Nanobody binding to a nicotinamidase-related amidase

The site studied here, on a nicotinamidase-related amidase from Burkholderiaceae, poses a mixed chemical problem. Acidic loops and exposed backbone offer hydrogen bonds, while nearby proline and aromatic rings offer nonpolar surface. A binder must cover the latter without leaving buried polar groups unpaired. All structures and binding effects described here are computed, and none is measured.

The target sequence is: MTIALLVIDFQKGLVATDPLPGDAASVSANVRELTQRARAARVPVIFVQHEDDTLVPGSEAWQIADAAQAQDRDYFVSKRTPDSYLNTALGATLTQLAIQHVVICGYASEFCVDTTTRRAAANGFTVTLVADAHTTHDPRQAARHGGHDPRASQSDAVEHAQLRPAHHRRANSGYHVLRSVTRHAYCPSRRASSAA

The starting nanobody is: QVQLQESGGGLVQAGGSLRLSCAASGTILSTDTMGWYRQAPGKEREFVAAISWSGSTGYADSVKGRFTISRDNAKNTVYLQMNSLKPEDTAVYYCAVLRQDVENPRQYYYWGQGTQVTVSS

Predicted structure:
């Protein structure tokens, strides 16, 4: 299954300027790890950049935060709404790259990240939301979206994962460089895919 | 292809004013952002000001309230009005176009040759 890493609104004015969002250092380190692993595995990295009157394209605030280590060869998609698909190049980009599975991280947990996660699932993509690689400025919203919101049904067709599992776990698929434990570190049903 | 030509640089006393102009030739897209960057000797190129296709502006903190960016879409020209100049504003000023084509999801910067601004004390 062809994967892309989708990094939402990880921009200097949002995540690298005071006041910092919740867990800014650890989330930034995890976003960096995801982008590094994606590139090493030749997984496309797609940055989504929000534009508004405070995030003017080309301005310092609008730039991708340094922790993500954006490269000129990565993909860059602009948006003006919380929905990364609406009136953007994202849908066409994913189609051109033959992507079936999007791995999502970035900012903000309850807003642009949540909206795009739900939209990607509704568009028929397999979606992995990396729970320890998104944040927001409201710690209660970040914690809720980092774990299960009781009102966010398990039927949403979205897989929640962690980049840094609590236990010794090995990824068993072509996504192993980007994967974390799919079911709380101790899922017994994980299968090895090394049978060639 | 975009080509950029800056003008209006020069020597000015501290507290003075200059107006930089940058004329763009070639195809300019309605999604292109125009801006100014500067590079002082021994330093990295840094952002100064940008203006979007819709007229939204952004400024570096060091120039807010002193510099004003504007654009004339009919002439494909961007201006930087620099008031209350300080010796710290001494640098080569570069015009830039940032292209974020919806059909080509890559970022491209087109750069001018630069114009020298020197602010004497």
């Amino acid at each position: 299954m062809t994967i892309a890493l989708l990094v939402i609104d990880f921009q200097k004015g949002l995540v690298a300027t005071d006041p910092l969002p919740g867990d800014a250092a650890s989330v930034s380190a995890n976003v960096r790890e995801l982008t590094q692993r994606a590139r090493a595995a030749r997984v496309p990295v797609i940055f989504v950049q929000h534009e508004d009157d405070t995030l003017v394209p080309g301005s310092e605030a609008w730039q991708i935060a340094d922790a993500a280590q954006a490269q000129d060869r990565d993909y860059f998609v602009s948006k003006r709404t919380p929905d990364s698909y609406l009136n953007t190049a994202l849908g066409a980009t994913l189609t051109q790259l033959a992507i079936q599975h999007v791995v999502i991280c970035g900012y903000a947990s309850e807003f642009c990240v949540d909206t795009t996660t739900r939209r990607a699932a509704a568009n028929g993509f397999t979606v992995t939301l990396v729970a320890d690689a998104h944040t927001t400025h409201d710690p209660r919203q970040a914690a809720r979206h980092g774990g299960h919101d009781p009102r966010a049904s398990q039927s949403d067709a979205v897989e929640h994962a962690q980049l840094r599992p609590a236990h010794h776990r090995r990824a068993n698929s072509g996504y192993h460089v980007l994967r974390s434990v799919t079911r709380h570190a101790y899922c017994p049903s994980r299968r090895a895919s090394s049978a060639a | 292809q975009v080509q950029l030509q800056e003008s209006g640089g020069g020597l000015v006393q501290a507290g003075g004013s200059l107006r930089l102009s940058c004329a763009a030739s070639g195809t300019i897209l309605s999604t292109d952002t125009m801006g100014w960057y500067r590079q002082a000797p021994g330093k990295e190129r840094e952002f100064v000001a940008a203006i979007s296709w819709s007229g939204s502006t952004g400024y570096a903190d060091s120039v807010k309230g002193r510099f004003t960016i504007s654009r004339d879409n009919a002439k494909n020209t961007v201006y930087l009005q620099m008031n209350s100049l300080k010796p710290e504003d001494t640098a080569v000023y570069y015009c830039a176009v940032l292209r974020q084509d919806v059909e080509n999801p890559r970022q491209y910067y087109y750069w001018g040759q630069g114009t020298q601004v020197t602010v004497s004390s």

Residues are numbered sequentially along each chain, not by an antibody scheme, and edits always refer to the binder. Initially, the binder's CDR3 runs along the target strand containing Y75 and F76 and reaches target W62. Its CDR1, CDR2 and framework meet the target loop from D53 to S59. Each mutant is compared with the working design, the best found up to that point.

1. T33->S/T57->S/L98->Q/Q107->D yields a binder predicted to grip the target far less firmly than the starting design. Binder T33 and L98 originally pack against target P57, L98 and Q107 lie against target W62, and T57 only grazes the surface. The mutant has no reliable pose. Added polarity beside the rings may contribute, but the edits cannot be separated.

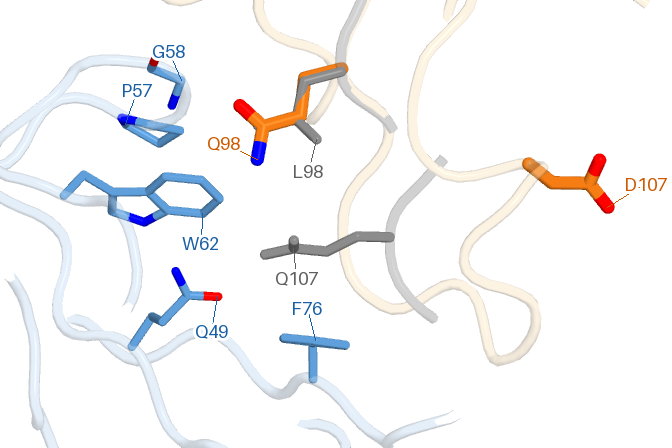
L98->Q and Q107->D are overlaid on the earlier pose near target Q49, P57, W62 and F76, with old side chains gray, new ones orange and target residues blue. Dashes in these pictures mark polar contacts in a single prediction; only those that persist from model to model count as bonds in the text.

2. Consider L98->V alone, in CDR3. It is predicted to hurt binding severely, and no dependable complex emerges. The shorter, beta-branched valine may fit poorly where leucine spans target P57 and W62.

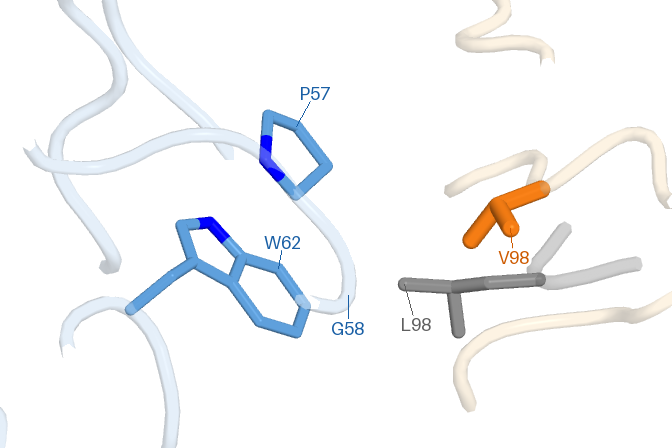
L98->V is shown beside target P57, G58 and W62.

3. For L98->M, predicted binding is sharply down. Methionine is nonpolar and close to leucine in size, yet the pose again becomes uncertain. In this background, hydrophobicity alone appears insufficient against target P57 and W62.

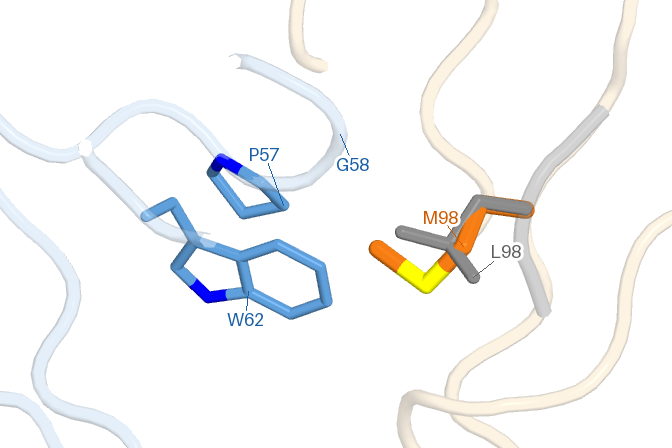
L98->M is overlaid on the earlier pose by target P57, G58 and W62.

4. T33->D/G58->I/E103->Y/Y109->K gives a much weaker predicted grip, with no convincing pose. The edits put a charge beside target P57, enlarge the marginal binder positions 58 and 103, and remove the tyrosine that hydrogen-bonds to target Q63. Any of these could be responsible.

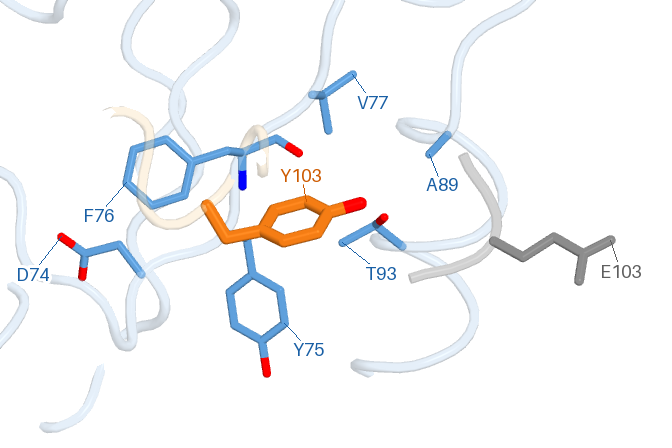
E103->Y is overlaid on the earlier pose near target Y75, F76, A89 and T93.

5. Consider next P105->G/Y109->W, both in CDR3. The pair is predicted to help binding greatly, and the mutant becomes the working design. Glycine gives up proline's packing on target Y75 and T93 but keeps the backbone hydrogen bond to target F76. Tryptophan loses the bond to target Q63 and only brushes target G58 and W62, while binder R106 gains a hydrogen bond to target Y75. A more flexible loop may settle better along the strand, although neither edit is tested alone.

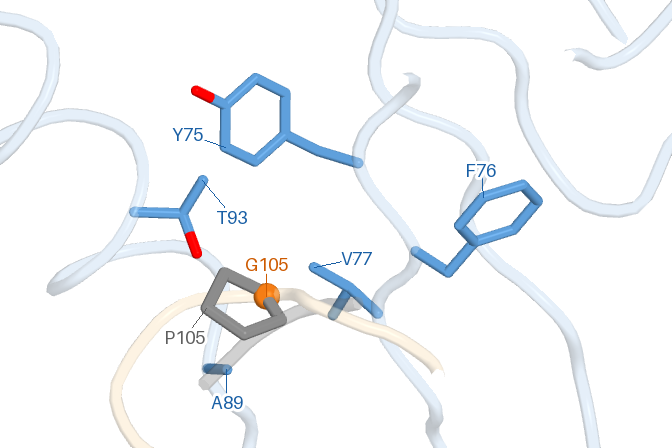
P105->G is shown with target Y75, F76 and T93.

6. For L29->S/N104->I/G105->P/Q107->R, computed binding is down. Binder position 29 makes no lasting contact, and 104 stays peripheral. Arginine at 107 retains the contacts with target Q49, W62 and F76. Proline recovers its packing, but binder R106 loses its bond to target Y75, which is consistent with proline constraining the loop without proving it.

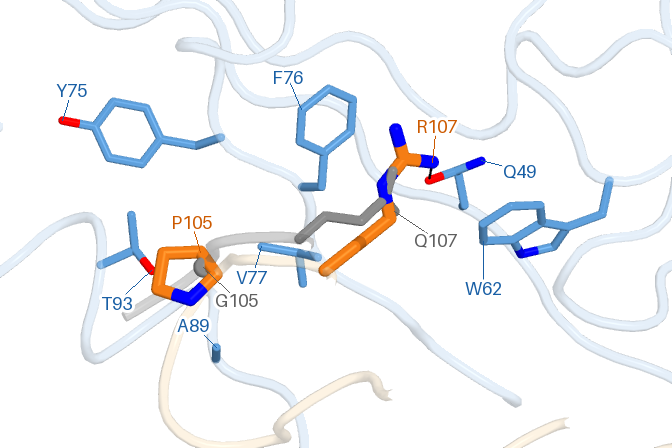
G105->P and Q107->R are shown among target Q49, W62, Y75, F76 and T93.

7. A50->N/S56->R/L98->I/N104->P produces a binder expected to hold the target far less firmly. No trustworthy pose remains. The edits enlarge CDR2 residues facing the target loop, replace the serine bonded to target D53, reshape the contact with target P57 and W62, and stiffen CDR3. Their separate effects are unknown.

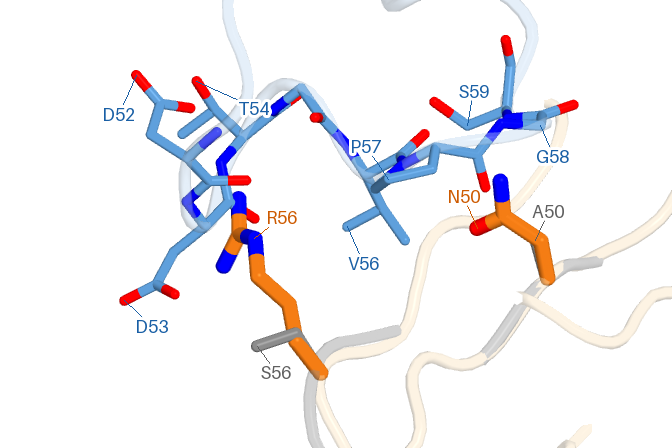
S56->R and A50->N are overlaid on the earlier pose along target D52 to S59.

8. The next edit is Q107->F. It is predicted to hurt binding greatly, leaving the complex ill defined. Binder Q107 packs against target W62 and F76 while hydrogen-bonding to target Q49. A phenyl ring might seem suited to these aromatic neighbours, but it is bulkier and cannot make that bond, either of which could explain the loss.

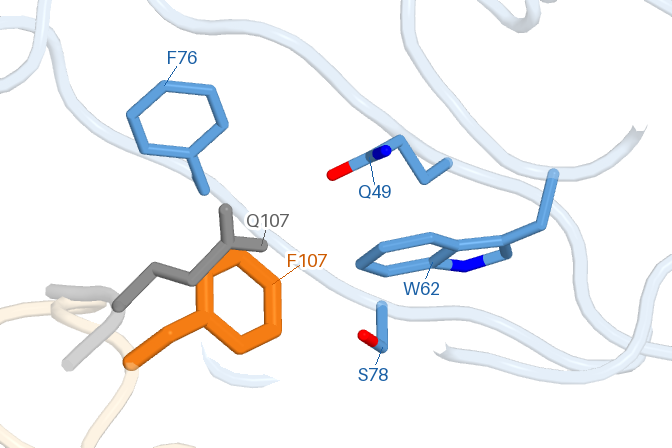
Q107->F is shown with target Q49, W62, F76 and S78.

9. For T33->S, in CDR1, predicted binding is up, and the edit is carried forward. Serine still packs on target P57 and now also hydrogen-bonds to its backbone. Removing the methyl group plausibly lets the hydroxyl approach more favorably. Nearby, binder Y37 gains a bond to target Q63 and binder A50 settles against target S59, while binder F47 leaves target G58.

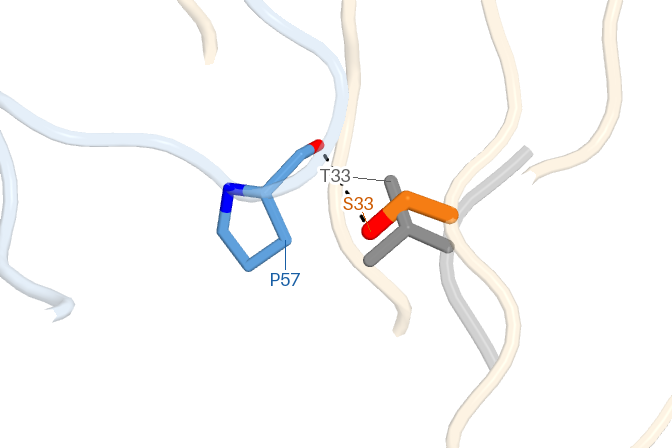
T33->S is shown against target P57.

10. S33->A/L98->F yields a far weaker predicted grip than the working design. Alanine keeps the packing on target P57 but cannot bond to its backbone. Phenylalanine touches the same residues as leucine, yet binder Q107 loses contact with target W62, and binder Q100 trades its bond to target E51 for one to the target F76 backbone. The missing hydroxyl and crowding by the ring are both plausible causes.

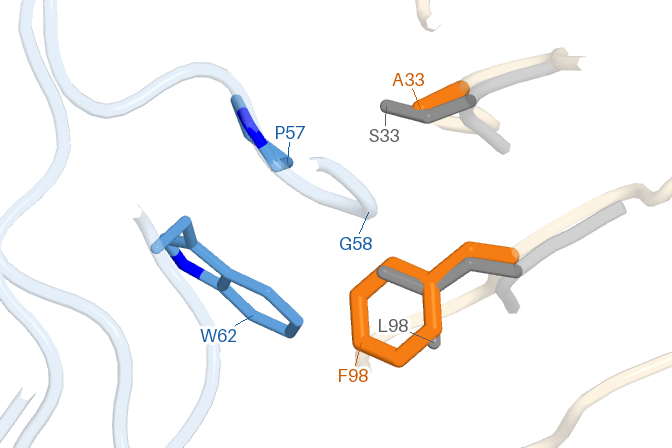
L98->F and S33->A are shown beside target P57, G58 and W62.

11. Consider T57->R, in CDR2. It is predicted to leave binding essentially unchanged and is not retained. Like threonine, arginine only skims target D53 and V56. A positive charge near an acidic loop appears to offer little unless it actually pairs with a carboxylate.

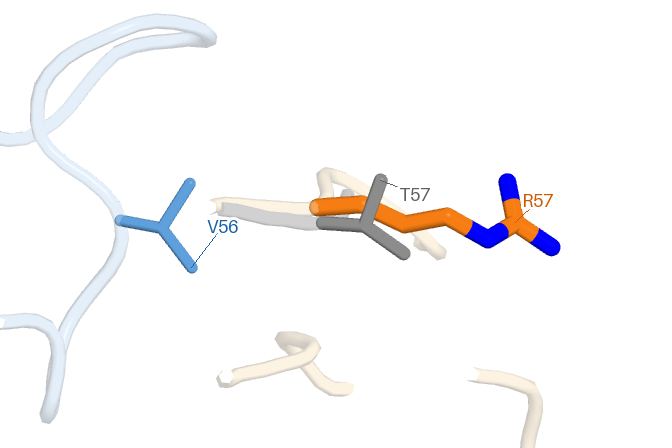
T57->R is shown near target V56.

12. For G58->H/Q107->R, modelled binding is steeply down. Histidine adds packing on target V56 and S59. Arginine keeps the bond to target Q49 and the contact with target F76 but leaves target W62, and binder Q100 loses target E51. The added CDR2 contact evidently does not compensate, though the fault could lie with either edit.

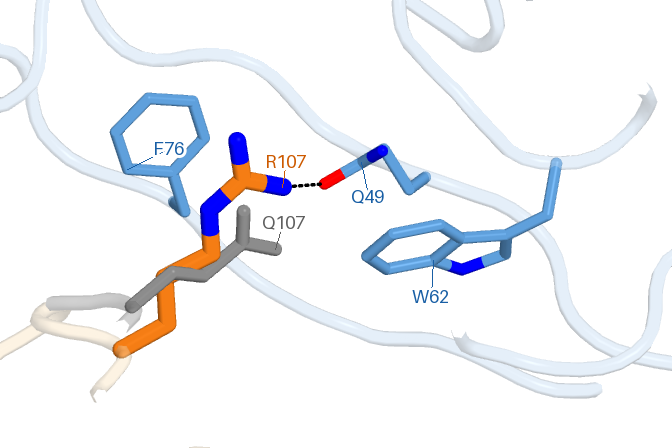
Q107->R is shown with target Q49, W62 and F76.

13. L98->N gives a binder predicted to grip about as firmly as the working design, which keeps its leucine. Asparagine stays against target W62 but loses target P57 and G58, and the bond from binder Q100 to target E51 disappears. These losses do not explain the neutral outcome, but they suggest that the contacts are dispensable in this background.

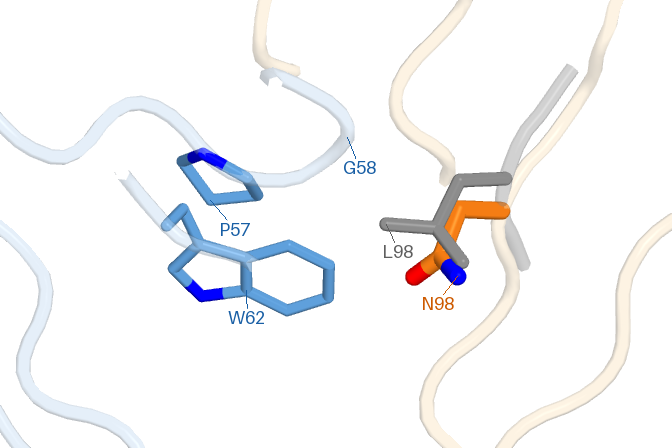
L98->N is shown beside target P57, G58 and W62.

14. The next mutant is S56->L/E103->V/G105->A/R106->K. It is predicted to improve binding and becomes the working design. Leucine exchanges a hydrogen bond to target D53 for packing on target V56, while valine at 103 remains marginal. Alanine adds packing on target Y75 and preserves the backbone bond to target F76. Lysine no longer packs on target R73 but still bonds to the backbone of target R73 and D74. Modest nonpolar additions around intact backbone bonds may account for the gain, which belongs to the set as a whole.

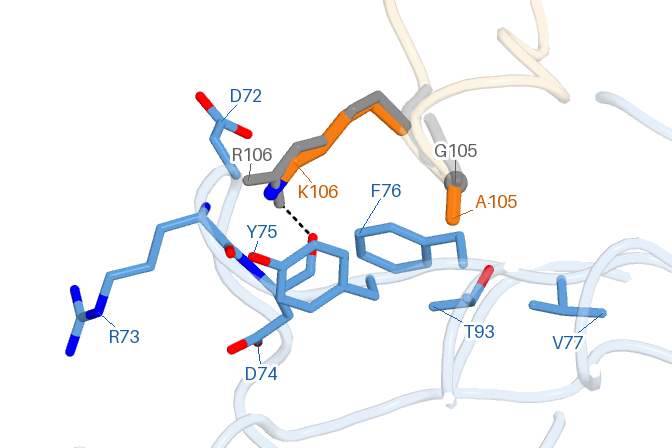
R106->K and G105->A are shown along target R73, D74, Y75 and F76.

15. For L56->F/L98->Y/Q100->E/N104->I, predicted binding is down. Phenylalanine shifts from target V56 to the acidic target residues D52 and D53. Tyrosine loses target G58, binder Q107 loses target W62, and position 104 remains peripheral. Glutamate still bonds to target S78 but places a negative charge beside target E51, formerly a hydrogen-bond partner. Repulsion is a likely contributor, although it is not isolated.

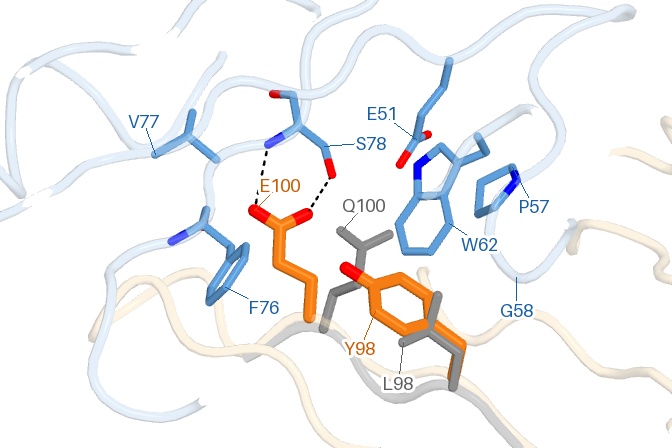
Q100->E and L98->Y are shown with target E51, P57, W62 and S78.

16. L98->M, now in the revised background, yields a predicted grip about as firm as the working design's and is not adopted. Methionine packs on target P57 and W62 but not G58, and binder Q100 switches from target E51 to the target F76 backbone. The same edit was severely damaging in mutant 3, so the intervening changes seem to have made the interface more tolerant here.

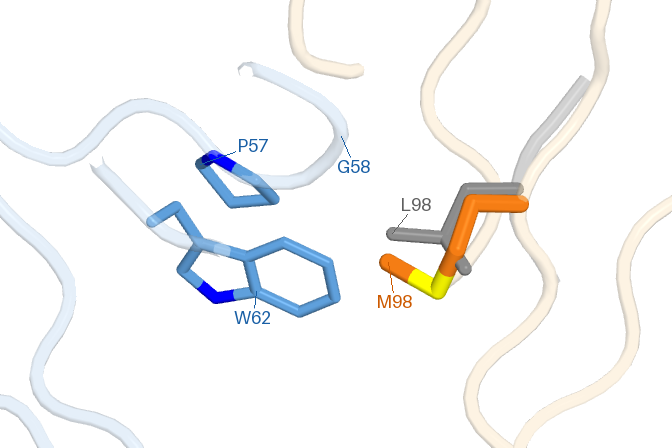
L98->M is shown beside target P57, G58 and W62.

17. Consider S52->D/L56->V/G58->P/Q107->R. The combination is predicted to hurt binding greatly. In CDR2, aspartate and proline pack against target V56, while the shortened residue 56 withdraws from it. Binder A50 loses target S59, and binder L98 loses target G58. Arginine retains only target F76, giving up target Q49 and W62. Every mutant carrying R107 fares worse, but always alongside other edits.

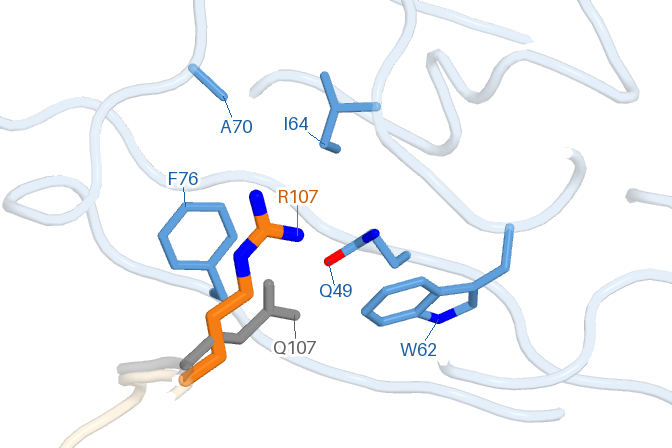
Q107->R is shown among target Q49, W62, I64, A70 and F76.

18. For S33->R/K106->F, computed binding is far down, and no credible pose is found. Arginine is much larger than the serine fitted against target P57, and phenylalanine cannot replace lysine's side-chain bonds to the backbone of target R73 and D74. Either change could unseat the binder.

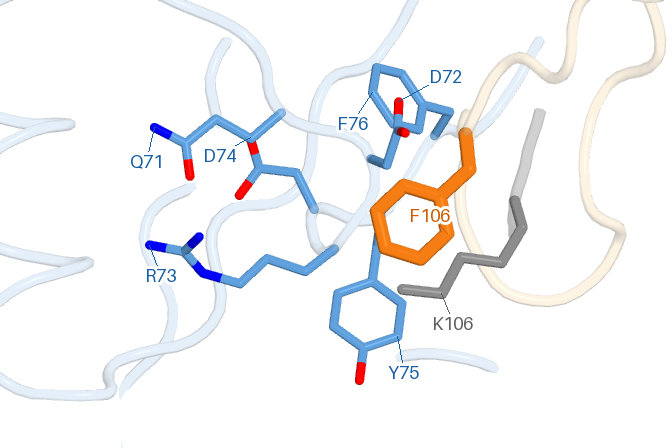
K106->F is overlaid on the earlier pose near target R73, D74 and Y75.

The best design overall is mutant 14, which carries T33->S/S56->L/E103->V/P105->A/R106->K/Y109->W relative to the start. It is predicted to bind far better than the starting nanobody, with a confidently modelled interface.

Its sequence is: QVQLQESGGGLVQAGGSLRLSCAASGTILSTDSMGWYRQAPGKEREFVAAISWSGLTGYADSVKGRFTISRDNAKNTVYLQMNSLKPEDTAVYYCAVLRQDVVNAKQYWYWGQGTQVTVSS

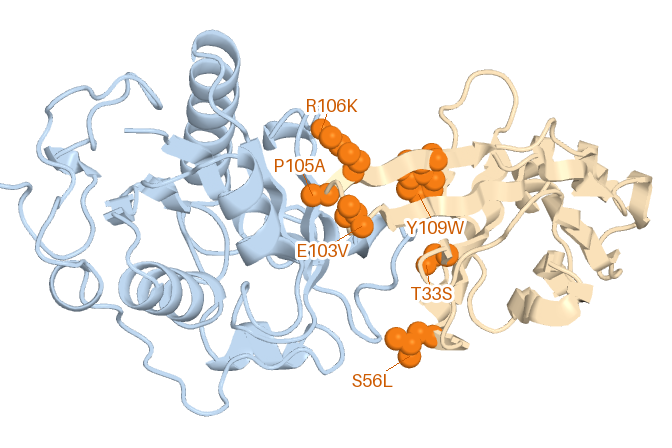
The final complex shows the target in pale blue, the binder in pale orange and side chains differing from the start as orange spheres.

The predictions favor a binder that holds both the target loop around P57 and the strand around F76. On the loop, they favor a small hydroxyl at binder position 33, where serine bonds to the target P57 backbone. Binder Y37 bonds to target G58 and Q63, while binder F47, A50, L56 and W109 supply packing. Leucine is the most dependable residue at binder position 98, against target P57 and W62, although methionine and asparagine are each tolerated in an improved background.

Along the strand, the predictions favor a small residue at binder position 105 that keeps the backbone bond to target F76, and a basic hydrogen-bond donor at 106 for the backbone of target R73 and D74. Neutral amides suit binder position 100, beside target E51 and S78, and position 107, where glutamine bonds to target Q49 while lying against target W62 and F76.

The clearest edits to avoid are phenylalanine at binder position 107 and, at least in the starting background, valine or methionine at 98. Charge at 33 or 107, an acid at 100, larger residues at 58 and aromatic rings at 98 or 106 also accompany weaker predicted binding, though only in combination with other edits.